# Designing a minibinder against a Clostridium PqqD family protein

A phenylalanine on one of the target's strands, with arginines nearby, offers a binder an aromatic surface with positive charge at its edge. The target is a PqqD family protein from Clostridium, possibly a single domain of it, and the binder is a 94-residue minibinder.

Target sequence: MNTKVYRRNITFRVRTISKRNILFGESKCFELNQIALMIWNELNGENTFDEIVCKISKEYNIDKDIVSKDAKNFIYEMVGKGVILEGE

Starting design: SKEEEEEFEENGLSFNLDFGKGGKYRKAGKEPNAKQILEVIKKMEMVIERLEEEIEEDEEGEDYYELKLKLEIIKEDLEVMKKIFIKALKEENQ

Co-folded model of the target and the binder:
């Protein structure tokens, strides 16, 4: 986990439609809240879990423990569904 | 005051962030039901229609190629969303 980096599966995209952030592809569709969208934007294959958490916590002045819990739940679920890919 | 009218609809991020104290996780993995997916499809069709009108009115405009590319992308997105809709309908009828 700590040494793994995370990237978006290129078959998925996010579109803002009527003020909703819709992540979809491969017969799957999810609505992302703001924190999930911020996490999604950091999934470029170069950031570890901890780097993602720290960046969001610092940039938006959010308690690191809250960000970590939300990021863990989102990233694990999406990895299990093939929406987020683990590397290195 | 959340979800103010400020929104960047295409390729951009919404800066309408709802971070009060303690910013809590909201259901990021919430799967919409077939009705909600259909609502998204209808709005995508409205966007396509508006783009087609804009392209037709200004075929020699500065943004012609960009608009045509956006239209192709949205049409591809719509096809994917329609497949998602059909799957959701099947699951709800079981």
């Amino acid at each position: 986990m700590n040494t793994k980096v995370y990237r978006r599966n290129i078959t998925f995209r996010v579109r803002t439609i009527s003020k909703r952030n819709i992540l979809f592809g491969e017969s799957k569709c999810f609505e992302l809240n703001q924190i999930a969208l911020m996490i999604w934007n950091e999934l470029n294959g170069e950031n570890t879990f901890d780097e993602i958490v720290c960046k969001i916590s610092k940039e938006y002045n959010i308690d690191k423990d809250i960000v970590s819990k939300d990021a863990k739940n989102f990233i694990y679920e999406m990895v299990g569904k093939g929406v987020i890919l683990e590397g290195e | 005051s959340k979800e103010e009218e400020e929104e960047f609809e295409e390729n951009g991020l919404s800066f309408n962030l709802d971070f009060g104290k303690g910013g809590k996780y909201r259901k990021a993995g919430k799967e919409p039901n077939a009705k909600q997916i259909l609502e998204v499809i209808k709005k995508m069709e409205m966007v396509i229609e508006r783009l087609e009108e804009e392209i037709e009115e200004d075929e020699e405009g500065e943004d012609y190629y960009e608009l045509k590319l956006k239209l192709e992308i949205i049409k591809e997105d719509l096809e994917v969303m329609k497949k998602i809709f059909i799957k959701a309908l099947k699951e709800e009828n079981q």

All structures here are models, and each change in binding is a prediction rather than a measurement.

That phenylalanine is the target's F24. In the starting design, the binder's second helix covers it and pairs D77 with the target's R13 and R15. The first helix rests on the target's I17, a short binder strand runs beside the target's F30 and E31, and loops reach the target's helices. Every mutation is in the binder, and each candidate is built from, and compared with, the best design so far.

## Candidate 1: S14Y/F19K/G22A

With S14Y/F19K/G22A, predicted affinity stays about level. All three positions are in loops: S14 grazes the target's L37, F19 lies against its I35, M38 and I62, and G22 has no stable partner. Lysine would seem a poor match for that hydrophobic patch, but the variant cannot be placed reliably, so the lack of a penalty is unexplained. The starting design stays.

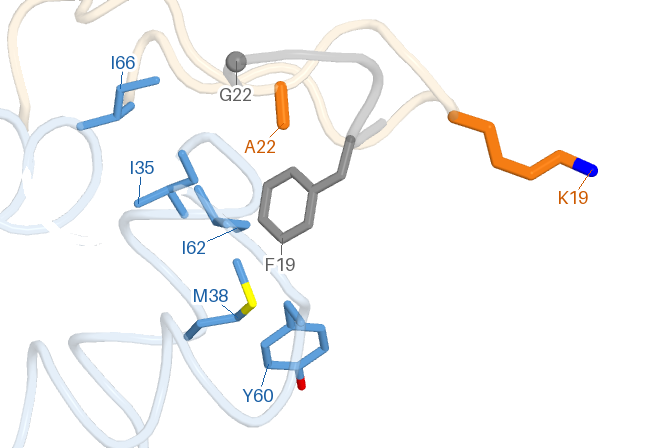
F19K and G22A, with the variant laid onto the earlier pose, near target I35, M38 and I62; old side chains are gray, new ones orange and target residues blue. These views use one predicted model apiece and draw its polar contacts as dashes; the text follows the consensus of the predictions, so the two can differ.

## Candidate 2: I84W

I84W lowers predicted affinity and is dropped. On the second helix, I84 fits against the target's F24, S27 and C29. The model gives no dependable position for the tryptophan, though its rigid double ring may be too bulky for this spot.

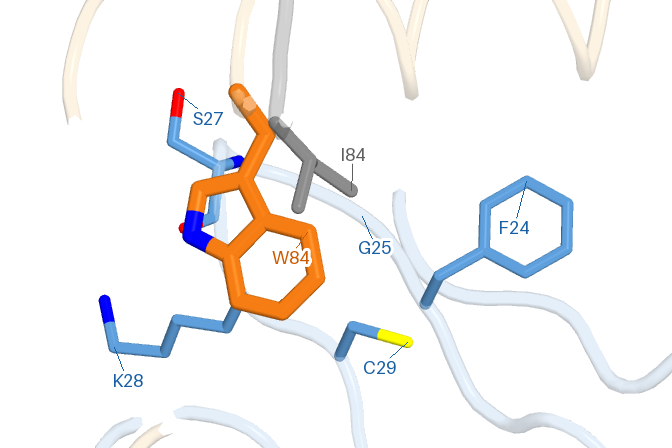
I84W beside target F24, S27 and C29.

## Candidate 3: V80D

V80D makes little difference to predicted affinity. V80, on the second helix, touches the target's F24; aspartate keeps that contact and adds a salt bridge to the target's R13. The cost of stripping water from a carboxylate beside an aromatic ring may cancel what the charge pair gains. Valine is retained.

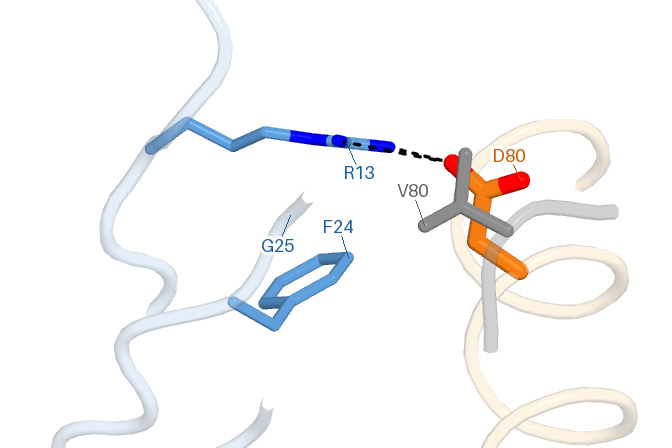
V80D with target R13 and F24.

## Candidate 4: E5P/V40I/M81N

Predicted affinity falls with E5P/V40I/M81N, and the set is discarded. Loop residue E5 has no lasting contact, V40 on the first helix meets the target's I17, and M81 on the second covers its F24 and C29. Putting a short, polar asparagine on that nonpolar surface is a plausible cause, but the new arrangement is uncertain and no mutation is tested alone.

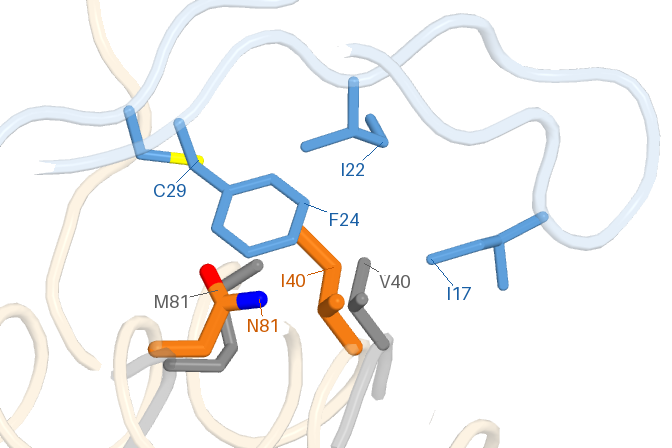
M81N and V40I, with the variant laid onto the earlier pose, near target I17, I22, F24 and C29.

## Candidate 5: E7H/V40A/M44E

E7H/V40A/M44E brings a fall in predicted affinity, so the starting design stands. E7, in a loop, lies against the target's K19, while V40 and M44 share its I17. Shrinking one of that pair and charging the other could strip away hydrophobic cover. Without a trustworthy model of the complex, this remains an inference about the group.

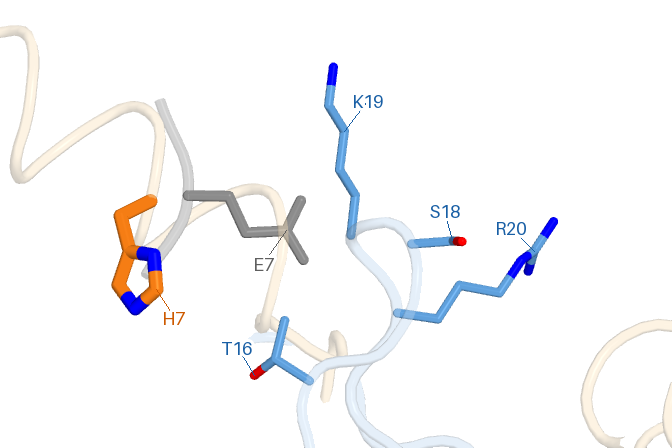
E7H, with the variant laid onto the earlier pose, near target T16, S18, K19 and R20.

## Candidate 6: E4K

E4K leaves predicted affinity essentially unchanged and is not kept. E4 sits in the loop near the N-terminus with no regular partner on the target, which may be why reversing its charge matters little. Where the lysine lies is unresolved.

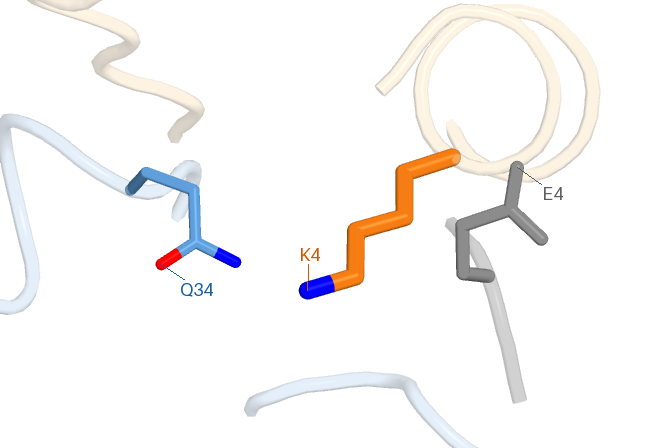
E4K, with the variant laid onto the earlier pose, near target Q34.

## Candidate 7: E7R/M44G/M81Y

For E7R/M44G/M81Y, predicted affinity falls, and none is adopted. The original residues contact the target's K19, I17 and F24/C29, respectively. Arginine could repel K19, glycine removes a side chain and tends to destabilize helices, and tyrosine is less adaptable than methionine. The variant's placement is too doubtful to separate these possibilities.

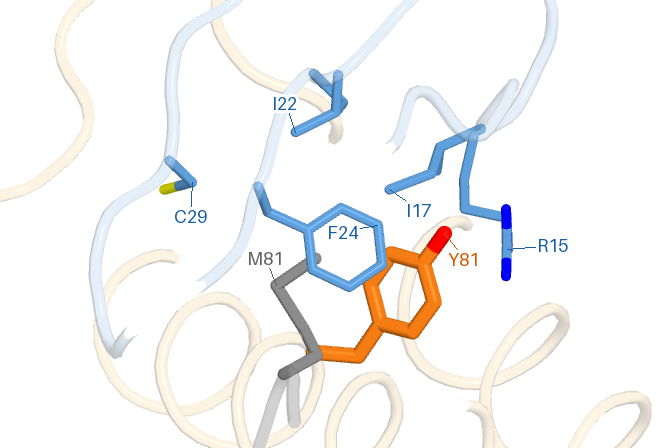
M81Y among target R15, I17, I22, F24 and C29.

## Candidate 8: D18T

Predicted affinity hardly moves with D18T. The loop aspartate only brushes the target's Q34, so there is probably little to lose, and the threonine cannot be located with confidence. The starting design remains the best design so far.

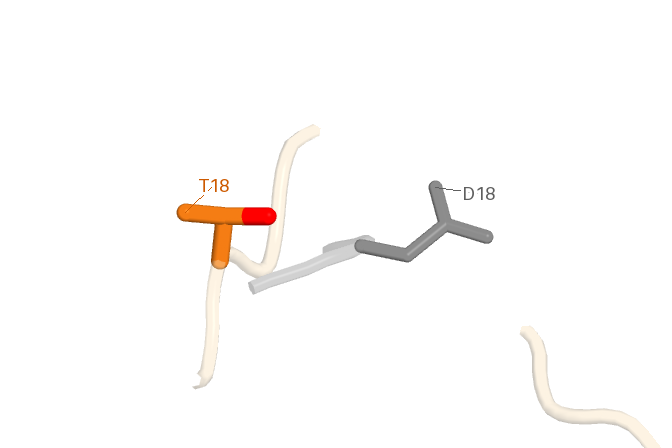
D18T, with the variant laid onto the earlier pose and no target residue close enough to draw.

## Candidate 9: P32L

P32L raises predicted affinity sharply. Just past the binder's short strand, P32 rests on the target's C29 and F30. Leucine keeps both contacts, reaches the target's E31 and forms a backbone-to-backbone hydrogen bond with C29. Proline has no amide hydrogen to donate, so replacing it plausibly lets the strand pairing extend, while leucine supplies nonpolar bulk.

The binder also resettles: its I37 meets the target's C29 as its I84 leaves that residue, and its K87 reaches the target's S27. This becomes the best design so far.

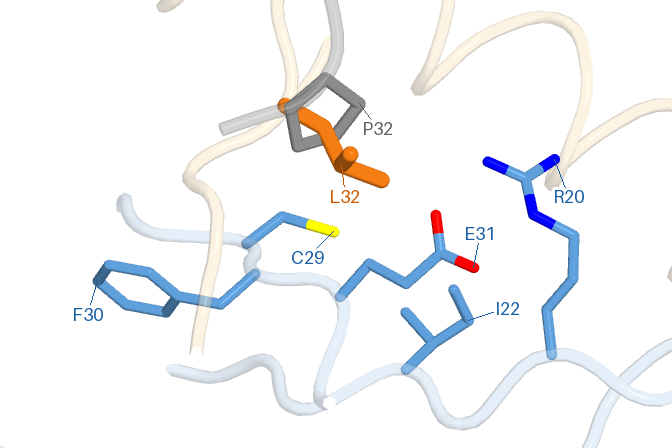
P32L alongside target C29, F30 and E31.

## Candidate 10: E6I

E6I, made on the P32L design, has no clear effect on predicted affinity. Neither side chain at this loop position holds a contact with the target. The binder moves, bringing its A28 against the target's A36, without evident benefit. E6 stays.

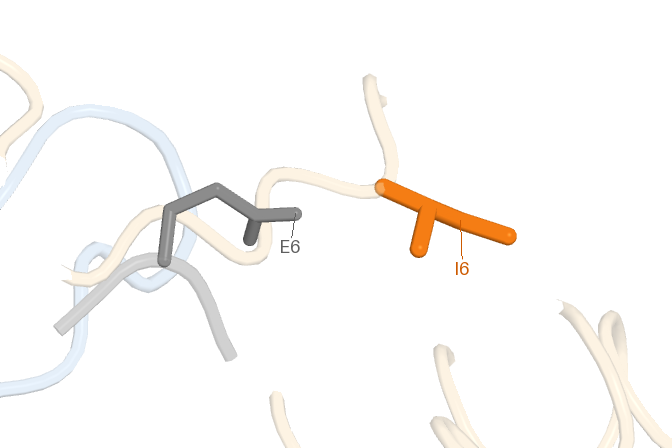
E6I, with the old binder laid onto the new pose and no target residue within drawing range.

## Candidate 11: F8V

After F8V, predicted affinity is much the same. The loop phenylalanine skims the target's N41, and valine has no consistent contact in the adjusted complex. The ring appears to contribute little, and the mutation is not carried forward.

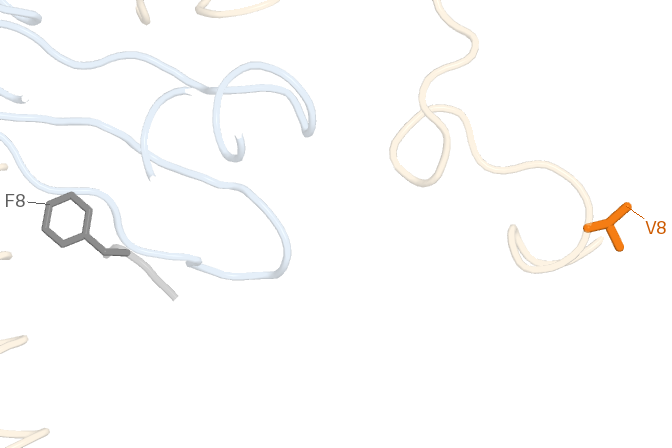
F8V, with the old binder laid onto the new pose and no target residue near enough to show.

## Candidate 12: E5N/E9D/K30R

E5N/E9D/K30R produces a rise in predicted affinity. In the loop, position 5 stays clear of the target, while position 9 goes from no stable contact to grazing the target's R15 and T16. On the strand, K30 makes a backbone hydrogen bond with the target's E31; arginine preserves it and adds a salt bridge to the same glutamate, despite approaching the target's positively charged R20. The binder shifts, and its A28 meets the target's A36.

The salt bridge is an attractive explanation, but no candidate isolates it. All three mutations join P32L in the best design so far.

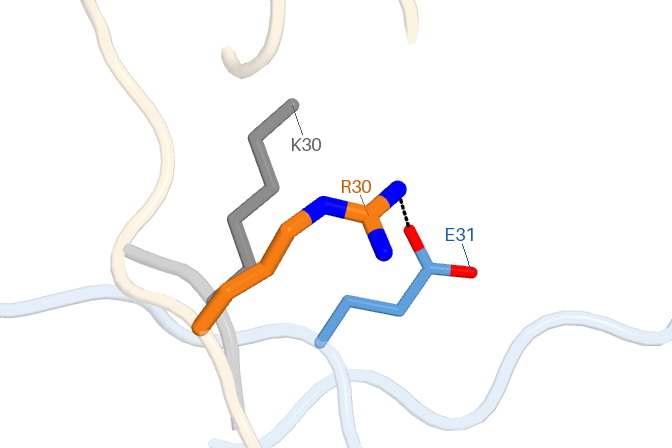
K30R next to target E31.

## Candidate 13: D77Y

With D77Y, predicted affinity falls steeply. On the second helix, D77 forms salt bridges with the target's R13 and R15 and touches its F24. Tyrosine contacts all three and hydrogen-bonds to R15, but cannot balance the arginines' charge. As the binder moves, its R30 loses the salt bridge to the target's E31, its A28 leaves the target's A36, and its I84 leaves F24. The aspartate seems to help anchor the whole interface, and it stays.

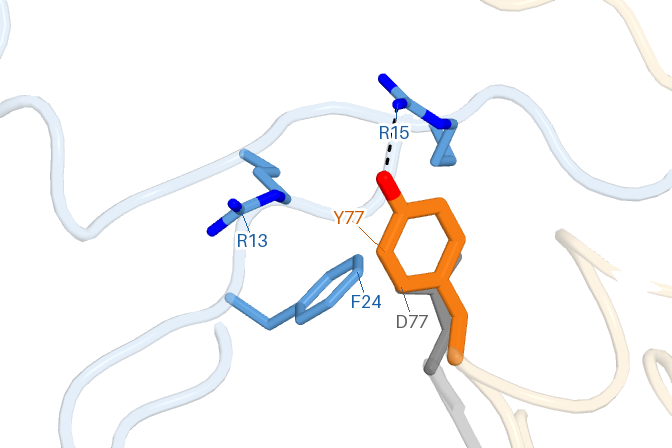
D77Y facing target R13, R15 and F24.

## Candidate 14: A28M

A28M holds predicted affinity roughly steady. Loop residue A28 makes a backbone hydrogen bond with the target's N33 and nestles against its A36, D70 and F74. Methionine keeps these and also touches the target's N33, I35, I39 and A71, but the binder shifts and its F19 loses I35. Gains and losses may offset each other. Alanine is retained.

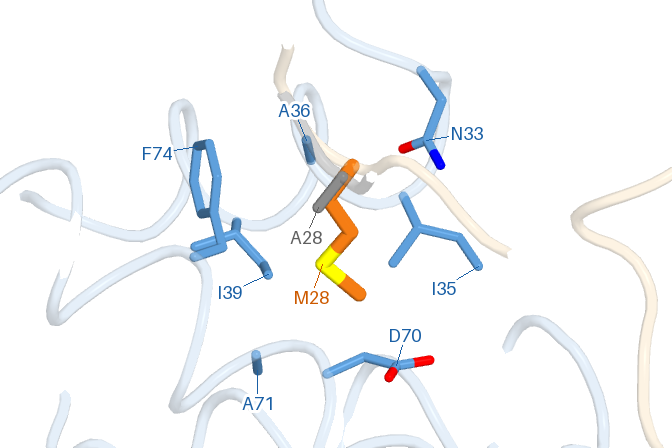
A28M among target N33, I35, A36, I39, D70, A71 and F74.

## Candidate 15: G12Y

Predicted affinity falls on making G12Y, which is set aside. The loop glycine lightly touches the target's V14, T16 and L37; tyrosine instead skims its K19 and N21, and the binder's F19 comes away from the target's I35. The loop may need glycine's flexibility or small size, though such faint contacts do not settle the cause.

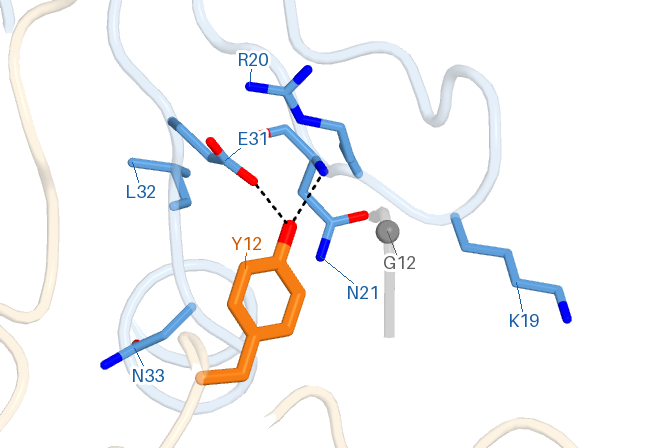
G12Y, with the old binder laid onto the new pose, near target K19, R20 and N21.

## Candidate 16: E31R

E31R causes predicted affinity to fall. The binder's E31, on its strand, lies over the target's F30 and forms a salt bridge with the target's K81. Arginine keeps the F30 contact, but the bridge disappears and the binder shifts. Losing the complementary charge is the likely cost, so glutamate stays.

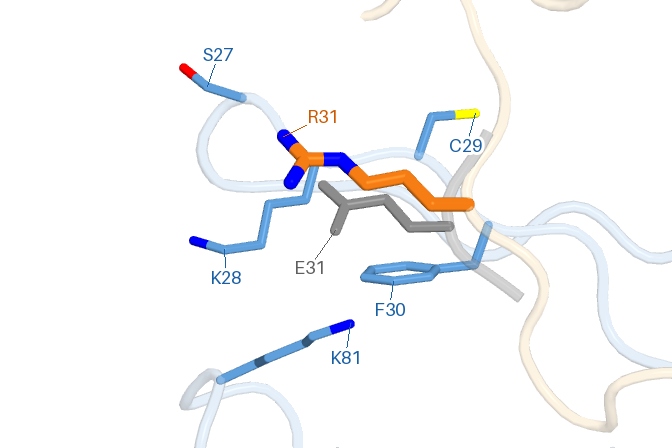
E31R near target F30 and K81.

## Candidate 17: A28V

A28V lowers predicted affinity and is not adopted. Valine keeps alanine's backbone bond to the target's N33 and its contacts with A36, D70 and F74, and also presses on N33 as the binder moves. The contacts alone do not explain the fall. Since the larger methionine is tolerated, the trouble may be branching next to the backbone rather than size.

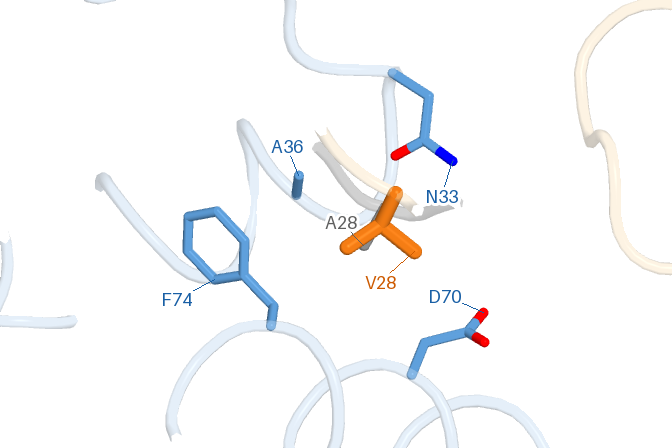
A28V with target N33, A36, D70 and F74.

## The resulting design

The best design overall is candidate 12, which carries E5N/E9D/K30R/P32L. Its predicted affinity is far above that of the start, and its interface is modelled with confidence.

Final design: SKEENEEFDENGLSFNLDFGKGGKYRKAGRELNAKQILEVIKKMEMVIERLEEEIEEDEEGEDYYELKLKLEIIKEDLEVMKKIFIKALKEENQ

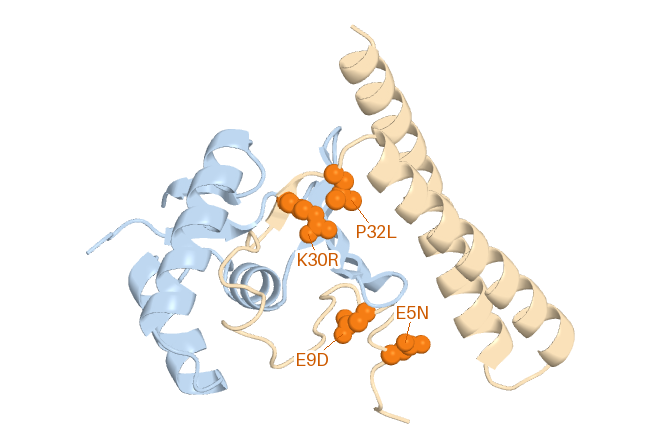
The whole final complex, with the target pale blue, the binder pale orange and side chains that differ from the start as orange spheres.

## What this target wants

The predictions favor backbone pairing along the target's C29 to E31, with leucine rather than proline at binder position 32. Charges along that strand should complement the target: glutamate at binder position 31 for the target's K81 and, less certainly, arginine at 30 for the target's E31. An acidic residue at binder position 77, facing the target's R13 and R15, is strongly favored over tyrosine, whereas a second at 80 adds nothing clear.

Around the target's F24 and C29, the models favor moderately sized nonpolar side chains, as in the binder's I37, V80, M81 and I84. Its V40 and M44 similarly cover the target's I22 and I17, although the evidence for positions 40, 44 and 81 comes only from combined mutations. At binder position 28, facing the target's A36 and F74, alanine or methionine suits.

The predictions argue against tryptophan at binder position 84, valine at 28, tyrosine in place of G12 and reversing the charge at 31. Single mutations at the loosely engaged loop positions 4, 6, 8 and 18 leave predicted affinity about where it is.